Nanobody design against a Tenacibaculum Roadblock/LAMTOR2 domain-containing protein

The target is a Roadblock/LAMTOR2 domain-containing protein from Tenacibaculum: MNLEELYVNTKSRALLLINKEGLIVESYSGTDGDYTNEFSAVTKVVINMLDSFFTEVLMIDPLDEIIIKTKIHHFFIKKCDAEHVLCVISDKGVNTSLINLSLKKYLKEVK

The starting nanobody, numbered sequentially along its chain, is: QVQLQESGGGLVQPGSSLRLSCAASGFDFSKNNMHWVRQAPGKGPEWVSSIRHDGSEKNYATSVKGRFSISRDNPSKTLYLQMNSLRPEDSAVYYCAAGGAEYGGLLYGLYTYRGQGTQVTVSS

The two are predicted to dock like this:
């Protein structure tokens, strides 16, 4: 399963693959509501801050994933490997278990 | 590897024009906003201009508005800055930067990468 298939299978509004510099390497989204640049920049800052907090301040496990729920959207942010982060932006009505299963399948096949 | 390479700078007289270029690789150029930032000796970086990933929106610092024009060519992964009516205060190293977005200037500090820069010197 490639990234485009993951986008289709998750029925997401947007799917972003972001590198360690916070730049979009590959993305799929609808025609409007293009917040991908804003989200990628902020996502990198948030991940770095939380990862440092868990590893350097609390001295426990590294960050693995972040799930953010707003009134009408769900954001799934998952570390893929040392170089990339995957972000899935979905509507509230989309099945979160479907998204989780699809992400697990994608990550297994990439590795 | 993300790479940005600026070119087109030089030594010119006041009132002259220059066109800067930035060649980009190692990321999806067509999906990322691009920016020009400049830095004069002994000063902090100054945001100059931004262009949306699809070219639909362009923004300029007050000090260059009306004189500078930003553009991009997504197929060739190249960013441009046309600088007209150059003044001595425009002298700086000019850098291109990628990522982020500008919302009234607040997010421009989240730009993720800068190249080696190109020197622009405007002297009488």
């Amino acid at each position: 399963m490639n990234l485009e298939e993951l986008y289709v299978n998750t029925k997401s509004r947007a799917l972003l693959l972001i590198n360690k510099e916070g730049l979009i390497v590959e993305s799929y989204s609808g025609t409007d509501g293009d917040y991908t640049n804003e989200f990628s920049a902020v996502t990198k800052v948030v991940i770095n801050m939380l990862d440092s907090f868990f590893t350097e301040v609390l001295m426990i496990d590294p960050l693995d994933e972040i799930i953010i729920k707003t009134k009408i959207h769900h954001f799934f942010i998952k570390k893929c490997d040392a170089e990339h982060v995957l972000c899935v932006i979905s509507d509230k009505g989309v099945n979160t278990s479907l998204i989780n299963l699809s992400l697990k399948k994608y990550l297994k096949e990439v590795k | 590897q993300v790479q940005l390479q600026e070119s087109g700078g030089g030594l010119v007289q006041p009132g002259s024009s220059l066109r800067l270029s930035c060649a980009a690789s190692g990321f999806d150029f067509s999906k990322n906003n691009m920016h020009w930032v400049r830095q004069a000796p002994g000063k902090g970086p100054e945001w100059v201009s931004s262009i949306r990933h699809d070219g639909s929106e362009k923004n300029y610092a007050t000090s260059v508005k009306g004189r500078f024009s930003i553009s991009r060519d997504n197929p060739s992964k190249t960013l441009y800055l046309q600088m007209n009516s150059l003044r001595p205060e425009d002298s700086a190293v000019y850098y291109c930067a990628a990522g982020g977005a500008e919302y009234g200037g607040l997010l421009y500090g989240l730009y993720t990468y800068r190249g080696q820069g190109t020197q622009v010197t405007v002297s009488s």

All structures and changes in binding described here come from computation, not from measurement.

1. The first candidate changes the binder's D to L at position 28 and T to D at position 112, and predicted binding stays about the same. In CDR1, L28 still rests against target V25 but loses a backbone hydrogen bond to I24. In CDR3, T112 touches target L23 and bonds to the backbone of E21, whereas D112 only grazes E21. A new hydrogen bond from binder R52 to the backbone of target D34 may offset these losses. The starting design remains the current lead.

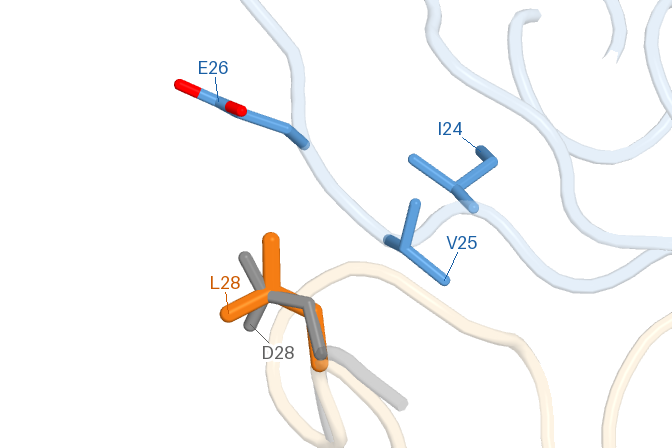
D to L at position 28, with the old side chain gray, the new one orange and target I24, V25 and E26 blue. These views use one predicted model apiece and draw its polar contacts as dashes; the text counts only contacts that most of the models share.

2. Combining N to E at position 33 with T to D at position 112 is predicted to weaken binding greatly. Binder N33 lies against target N37 and bonds to it through the backbone, while this candidate has no reliable bound structure. Since D112 is tolerated in candidate 1, the longer, charged E33 is the likelier cause.

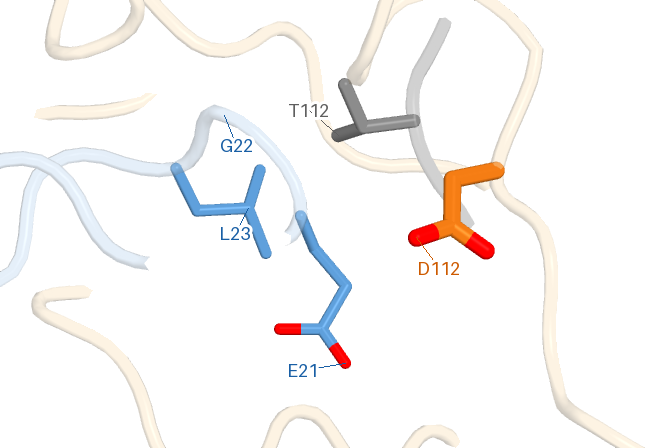
T to D at position 112, overlaid on the earlier pose beside target E21, G22 and L23.

3. With F to R at position 27 and R to E at position 52, predicted binding weakens sharply, and the binder's placement becomes uncertain. In the current lead, F27 meets target L23 and R52 brushes target D34. A charge beside leucine and an acid beside aspartate could each be unfavorable.

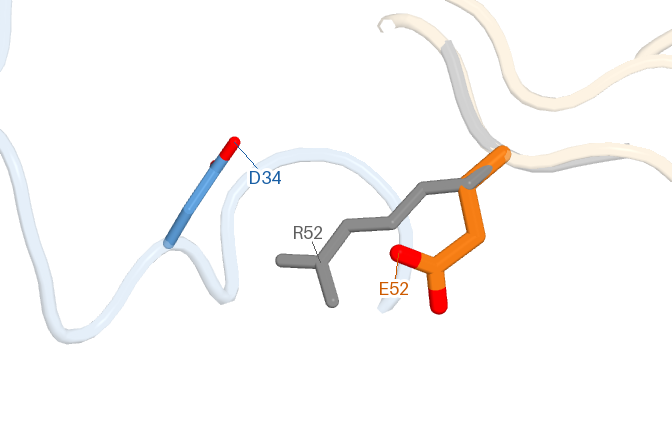
R to E at position 52, overlaid on the earlier pose beside target D34.

4. Substituting N to T at position 32 and G to P at position 100 is predicted to weaken binding severely. Binder N32 nestles against target L23 and I24 and hydrogen-bonds to the I24 backbone, while G100 skims target N37 and A41. No dependable complex emerges. Threonine may miss that bond, and proline may constrain CDR3.

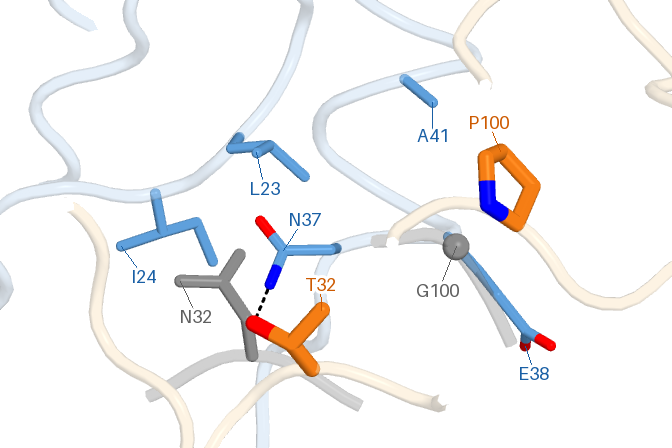
N to T at position 32 and G to P at position 100, with target L23, I24, N37, E38 and A41.

5. This candidate carries N to L at position 32 and A to R at position 101, and its predicted binding is far weaker. Its contacts cannot be assigned. Leucine lacks the polar amide of N32, and arginine may be too large where A101 meets target E38, despite its complementary charge.

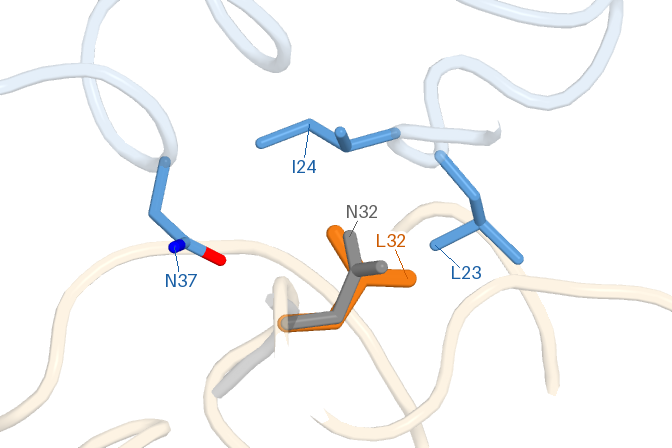
N to L at position 32, overlaid on the earlier pose beside target L23, I24 and N37.

6. On its own, N to V at position 32 is predicted to weaken binding greatly, leaving no well-defined complex. This isolates the position. Valine could offer nonpolar contact to target L23 and I24, but its branched side chain cannot hydrogen-bond, which suggests that asparagine's shape and amide matter here.

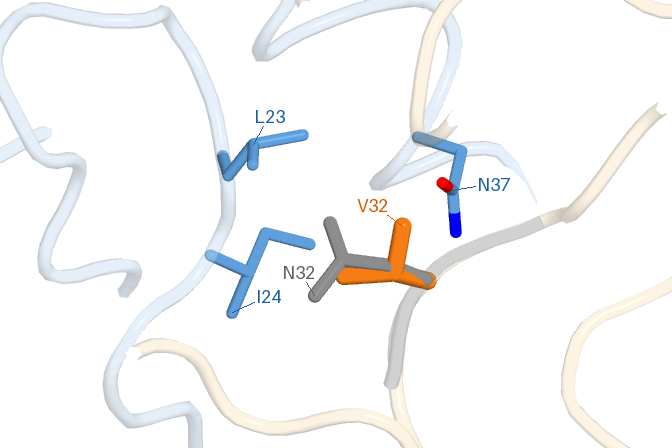
N to V at position 32, with target L23, I24 and N37.

7. Pairing D to L at position 28 with N to F at position 32 gives much weaker predicted binding and no trustworthy placement. L28 is tolerated in candidate 1, so suspicion falls on F32, whose bulky ring cannot reproduce the bond to the backbone of target I24.

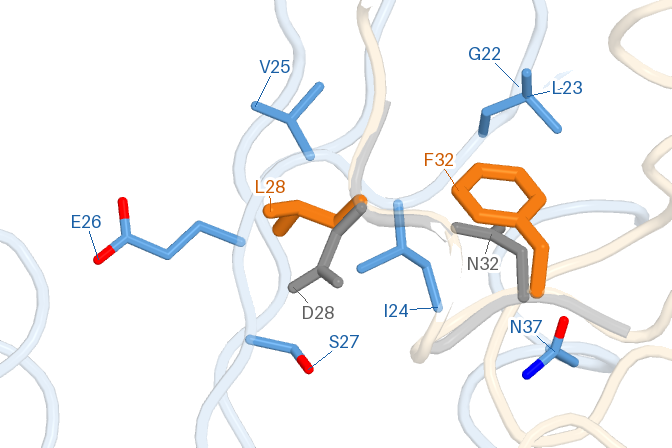
N to F at position 32 and D to L at position 28, overlaid on the earlier pose beside target G22 through S27 and N37.

8. The substitution A to Y at position 98 is predicted to weaken binding. The methyl group of binder A98 sits against target L23. Tyrosine probably crowds that space, although the complex is too uncertain to show a clash.

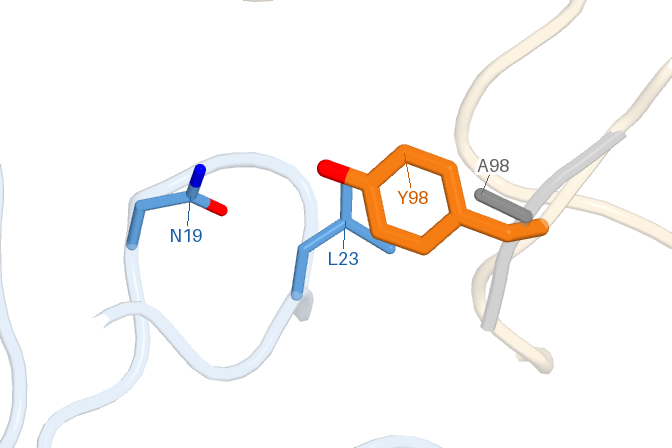
A to Y at position 98, overlaid on the earlier pose beside target N19 and L23.

9. Together, N to L at position 33 and G to S at position 99 are predicted to weaken binding sharply. The new contacts are unresolved. Leucine removes a polar group beside target N37, and serine adds bulk where G99 lightly meets target L23 and N37, so either could be responsible.

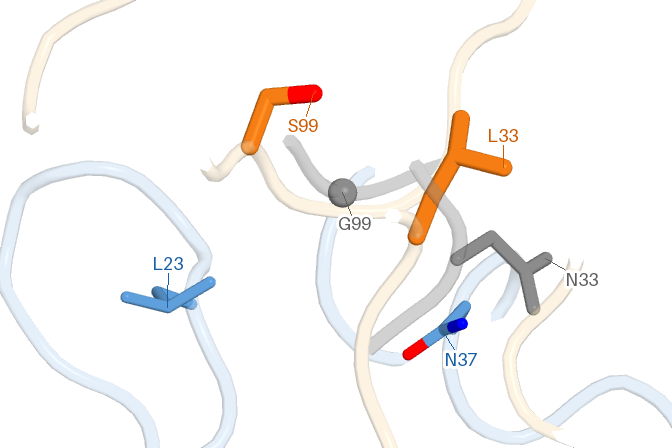
N to L at position 33 and G to S at position 99, with target L23 and N37.

10. With N to E at position 33 and H to Y at position 53, predicted binding weakens. Both original residues border target N37, H53 only lightly. The candidate cannot be placed reliably, so contacts do not explain why it loses less than candidate 2, which also carries E33.

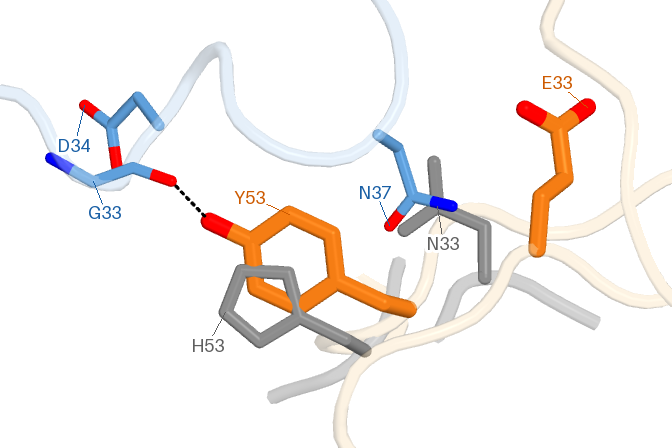
H to Y at position 53 and N to E at position 33, with target G33, D34 and N37.

11. Changing N to D at position 32 and Y to F at position 103 is predicted to weaken binding greatly, with no settled binding mode. Binder Y103 has no consistent target contact, which points toward position 32. Aspartate keeps asparagine's shape but loses its hydrogen-bond donor, which the backbone of target I24 may require.

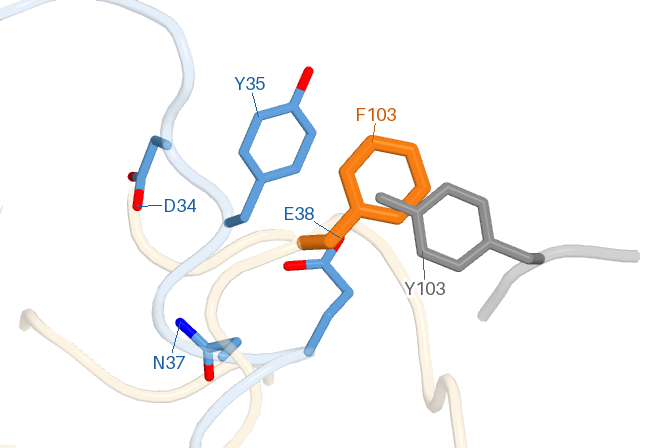
Y to F at position 103, overlaid on the earlier pose beside target D34, Y35, N37 and E38.

12. Combining D to T at position 28 with A to V at position 101 is predicted to strengthen binding. Position 28 trades its bond to target I24 for one to the V25 backbone, and the larger V101 reaches target N37 as well as E38. Binder K31 gains a hydrogen bond to target S27, and R52 one to the D34 backbone, while A98 loses contact with L23. Either substitution may supply the gain, and both carry forward in the current lead.

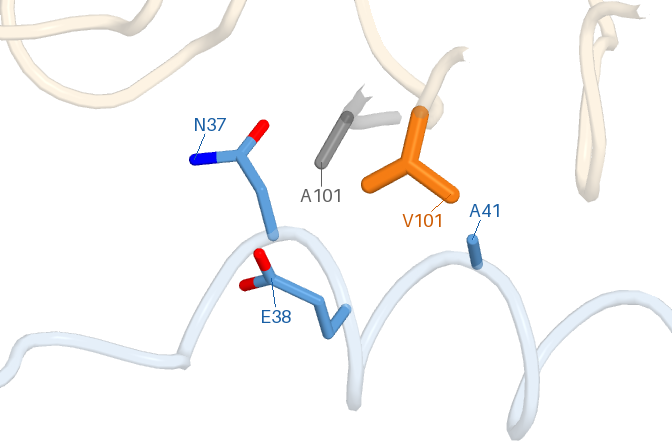
A to V at position 101, with target N37, E38 and A41.

13. On its own, Y to K at position 113 is predicted to strengthen binding. Y113 leans on target E21, but K113 has no lasting partner, so a salt bridge is not the evident cause. The backbone of binder L110 now bonds to target K44, and binder Y111 meets L23, suggesting that CDR3 settles more favorably. K113 joins the current lead.

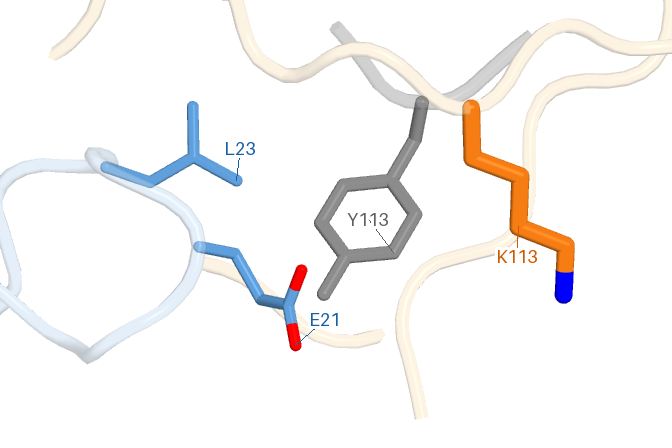
Y to K at position 113, with target E21 and L23.

14. After T to L at position 28, predicted binding is far weaker. Leucine still touches target V25 but loses the hydrogen bond to its backbone, and the bond from binder K31 to target S27 also disappears. The starting design has neither bond to lose, which may explain why leucine is tolerated in candidate 1.

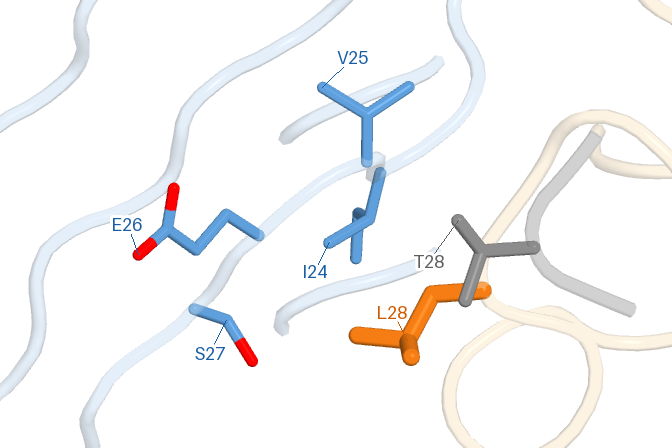
T to L at position 28, with target I24, V25, E26 and S27.

15. Substituting F to I at position 27 and L to A at position 110 is predicted to strengthen binding. I27 preserves the nonpolar contact with target L23, and A110 keeps the bond to target K44, which uses the binder's backbone. Binder V2 gains contact with E21, while R52 and V101 lose packing against D34 and A41, respectively. These mixed shifts do not clearly explain the gain. This candidate becomes the current lead.

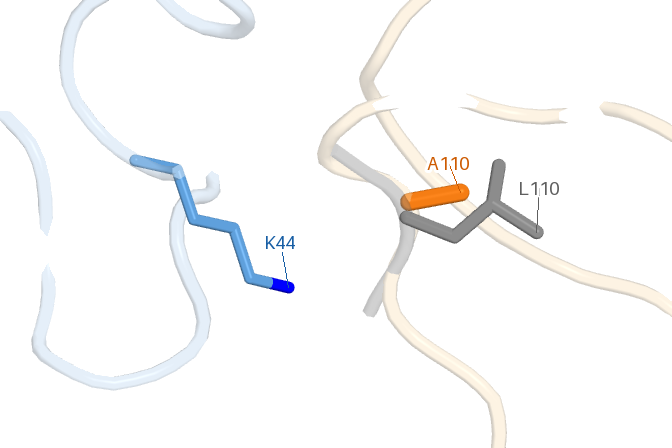
L to A at position 110, with target K44.

16. The substitution G to S at position 109 is predicted to weaken binding severely. G109 lies lightly against target G22, A41, K44 and V45, whereas serine grazes only A41. Binder A110 loses its bond to K44, and V2 its contact with E21. The loop probably needs glycine's small size or backbone freedom to approach the target's helix.

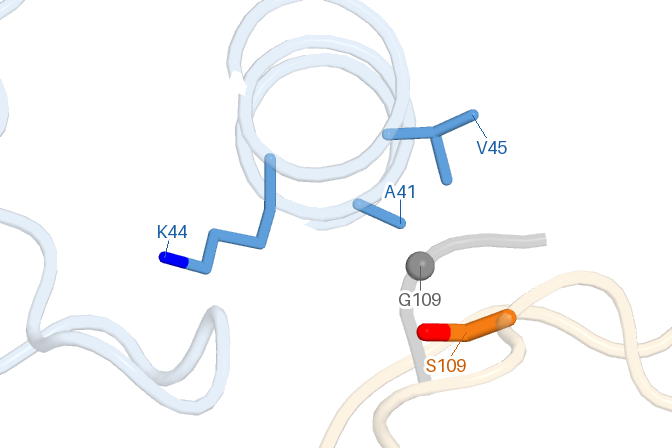
G to S at position 109, with target A41, K44 and V45.

17. With I to W at position 27 and G to I at position 109, predicted binding weakens greatly. Neither larger residue holds a target contact, and the bond from binder A110 to target K44 is again lost, as is packing of V101 on N37 and Y111 on E21. A new salt bridge from binder K113 to target E21 apparently cannot compensate.

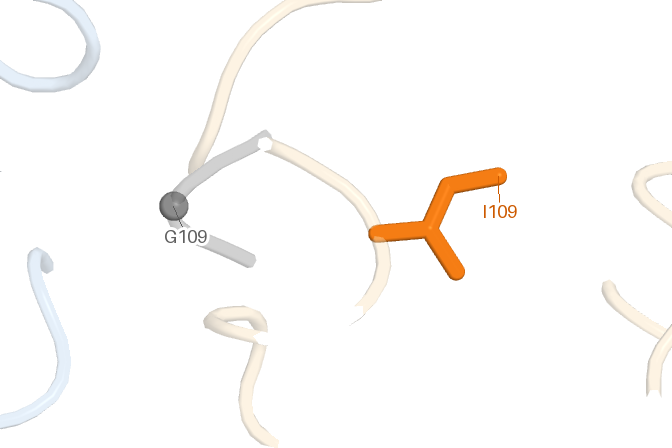
G to I at position 109, with the old binder overlaid on the new pose.

18. Together, I to Q at position 27 and N to T at position 33 are predicted to weaken binding sharply, and the bound arrangement is unclear. Polar glutamine may suit target L23 poorly, while threonine's branch could disturb the fit against target N37.

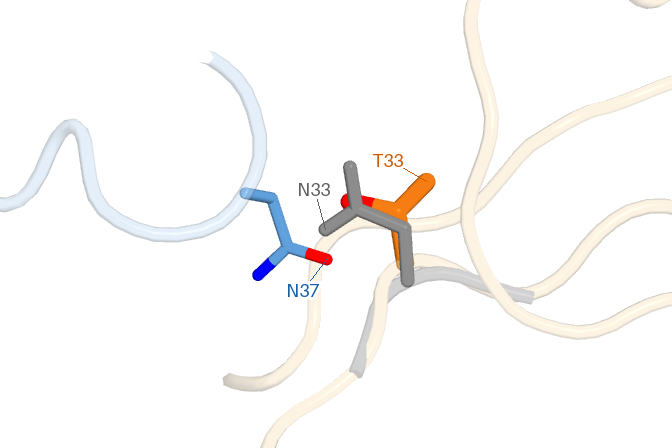
N to T at position 33, overlaid on the earlier pose beside target N37.

19. Pairing N to S at position 32 with G to S at position 109 gives much weaker predicted binding and no credible complex. S109 is already damaging alone in candidate 16. S32 may also be too short to reach the backbone of target I24, but this pair cannot establish that.

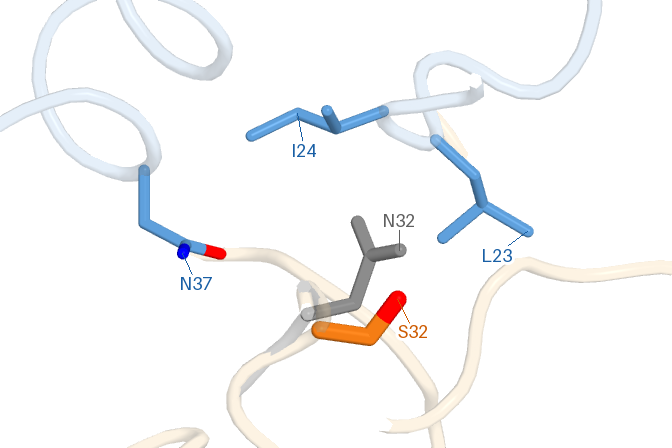
N to S at position 32, overlaid on the earlier pose beside target L23, I24 and N37.

The best design overall is candidate 15, which carries I27, T28, V101, A110 and K113 and is predicted to bind far more strongly than the start: QVQLQESGGGLVQPGSSLRLSCAASGITFSKNNMHWVRQAPGKGPEWVSSIRHDGSEKNYATSVKGRFSISRDNPSKTLYLQMNSLRPEDSAVYYCAAGGVEYGGLLYGAYTKRGQGTQVTVSS

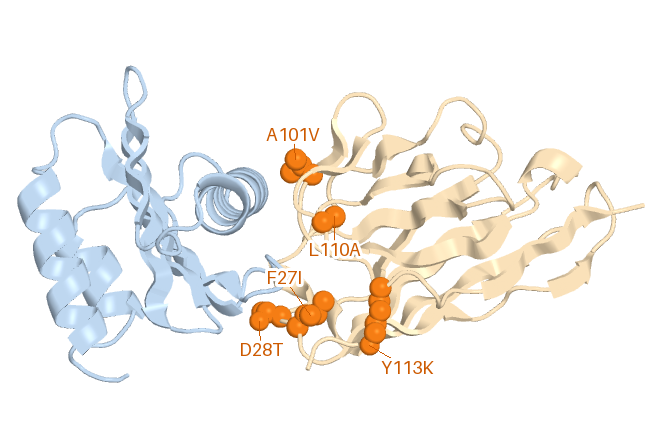
The whole final complex, with the target pale blue, the binder pale orange and side chains that differ from the start as orange spheres.

The predictions favor a binder whose CDR1 combines nonpolar contact with hydrogen bonds along target L23 to S27. Asparagine is preferred at binder position 32, where it bonds to the I24 backbone, and probably at 33 beside N37, although that position is never changed alone. Position 27 appears to suit a moderately sized hydrophobic residue against L23. Threonine at 28 bonds to the V25 backbone, while K31 reaches target I24, S27 and N37. From CDR2, R52 and H53 add hydrogen bonds to target D34.

In CDR3, the predictions favor a small residue at 98, a compact nonpolar one at 101 against target N37 and E38, and glycine at 109. Alanine suffices at 110, whose backbone meets target K44, Y111 rests on target E21, and lysine is preferred to tyrosine at 113. They disfavor replacing N32 or N33, exchanging T28 for leucine, and adding bulk at 98 or 109.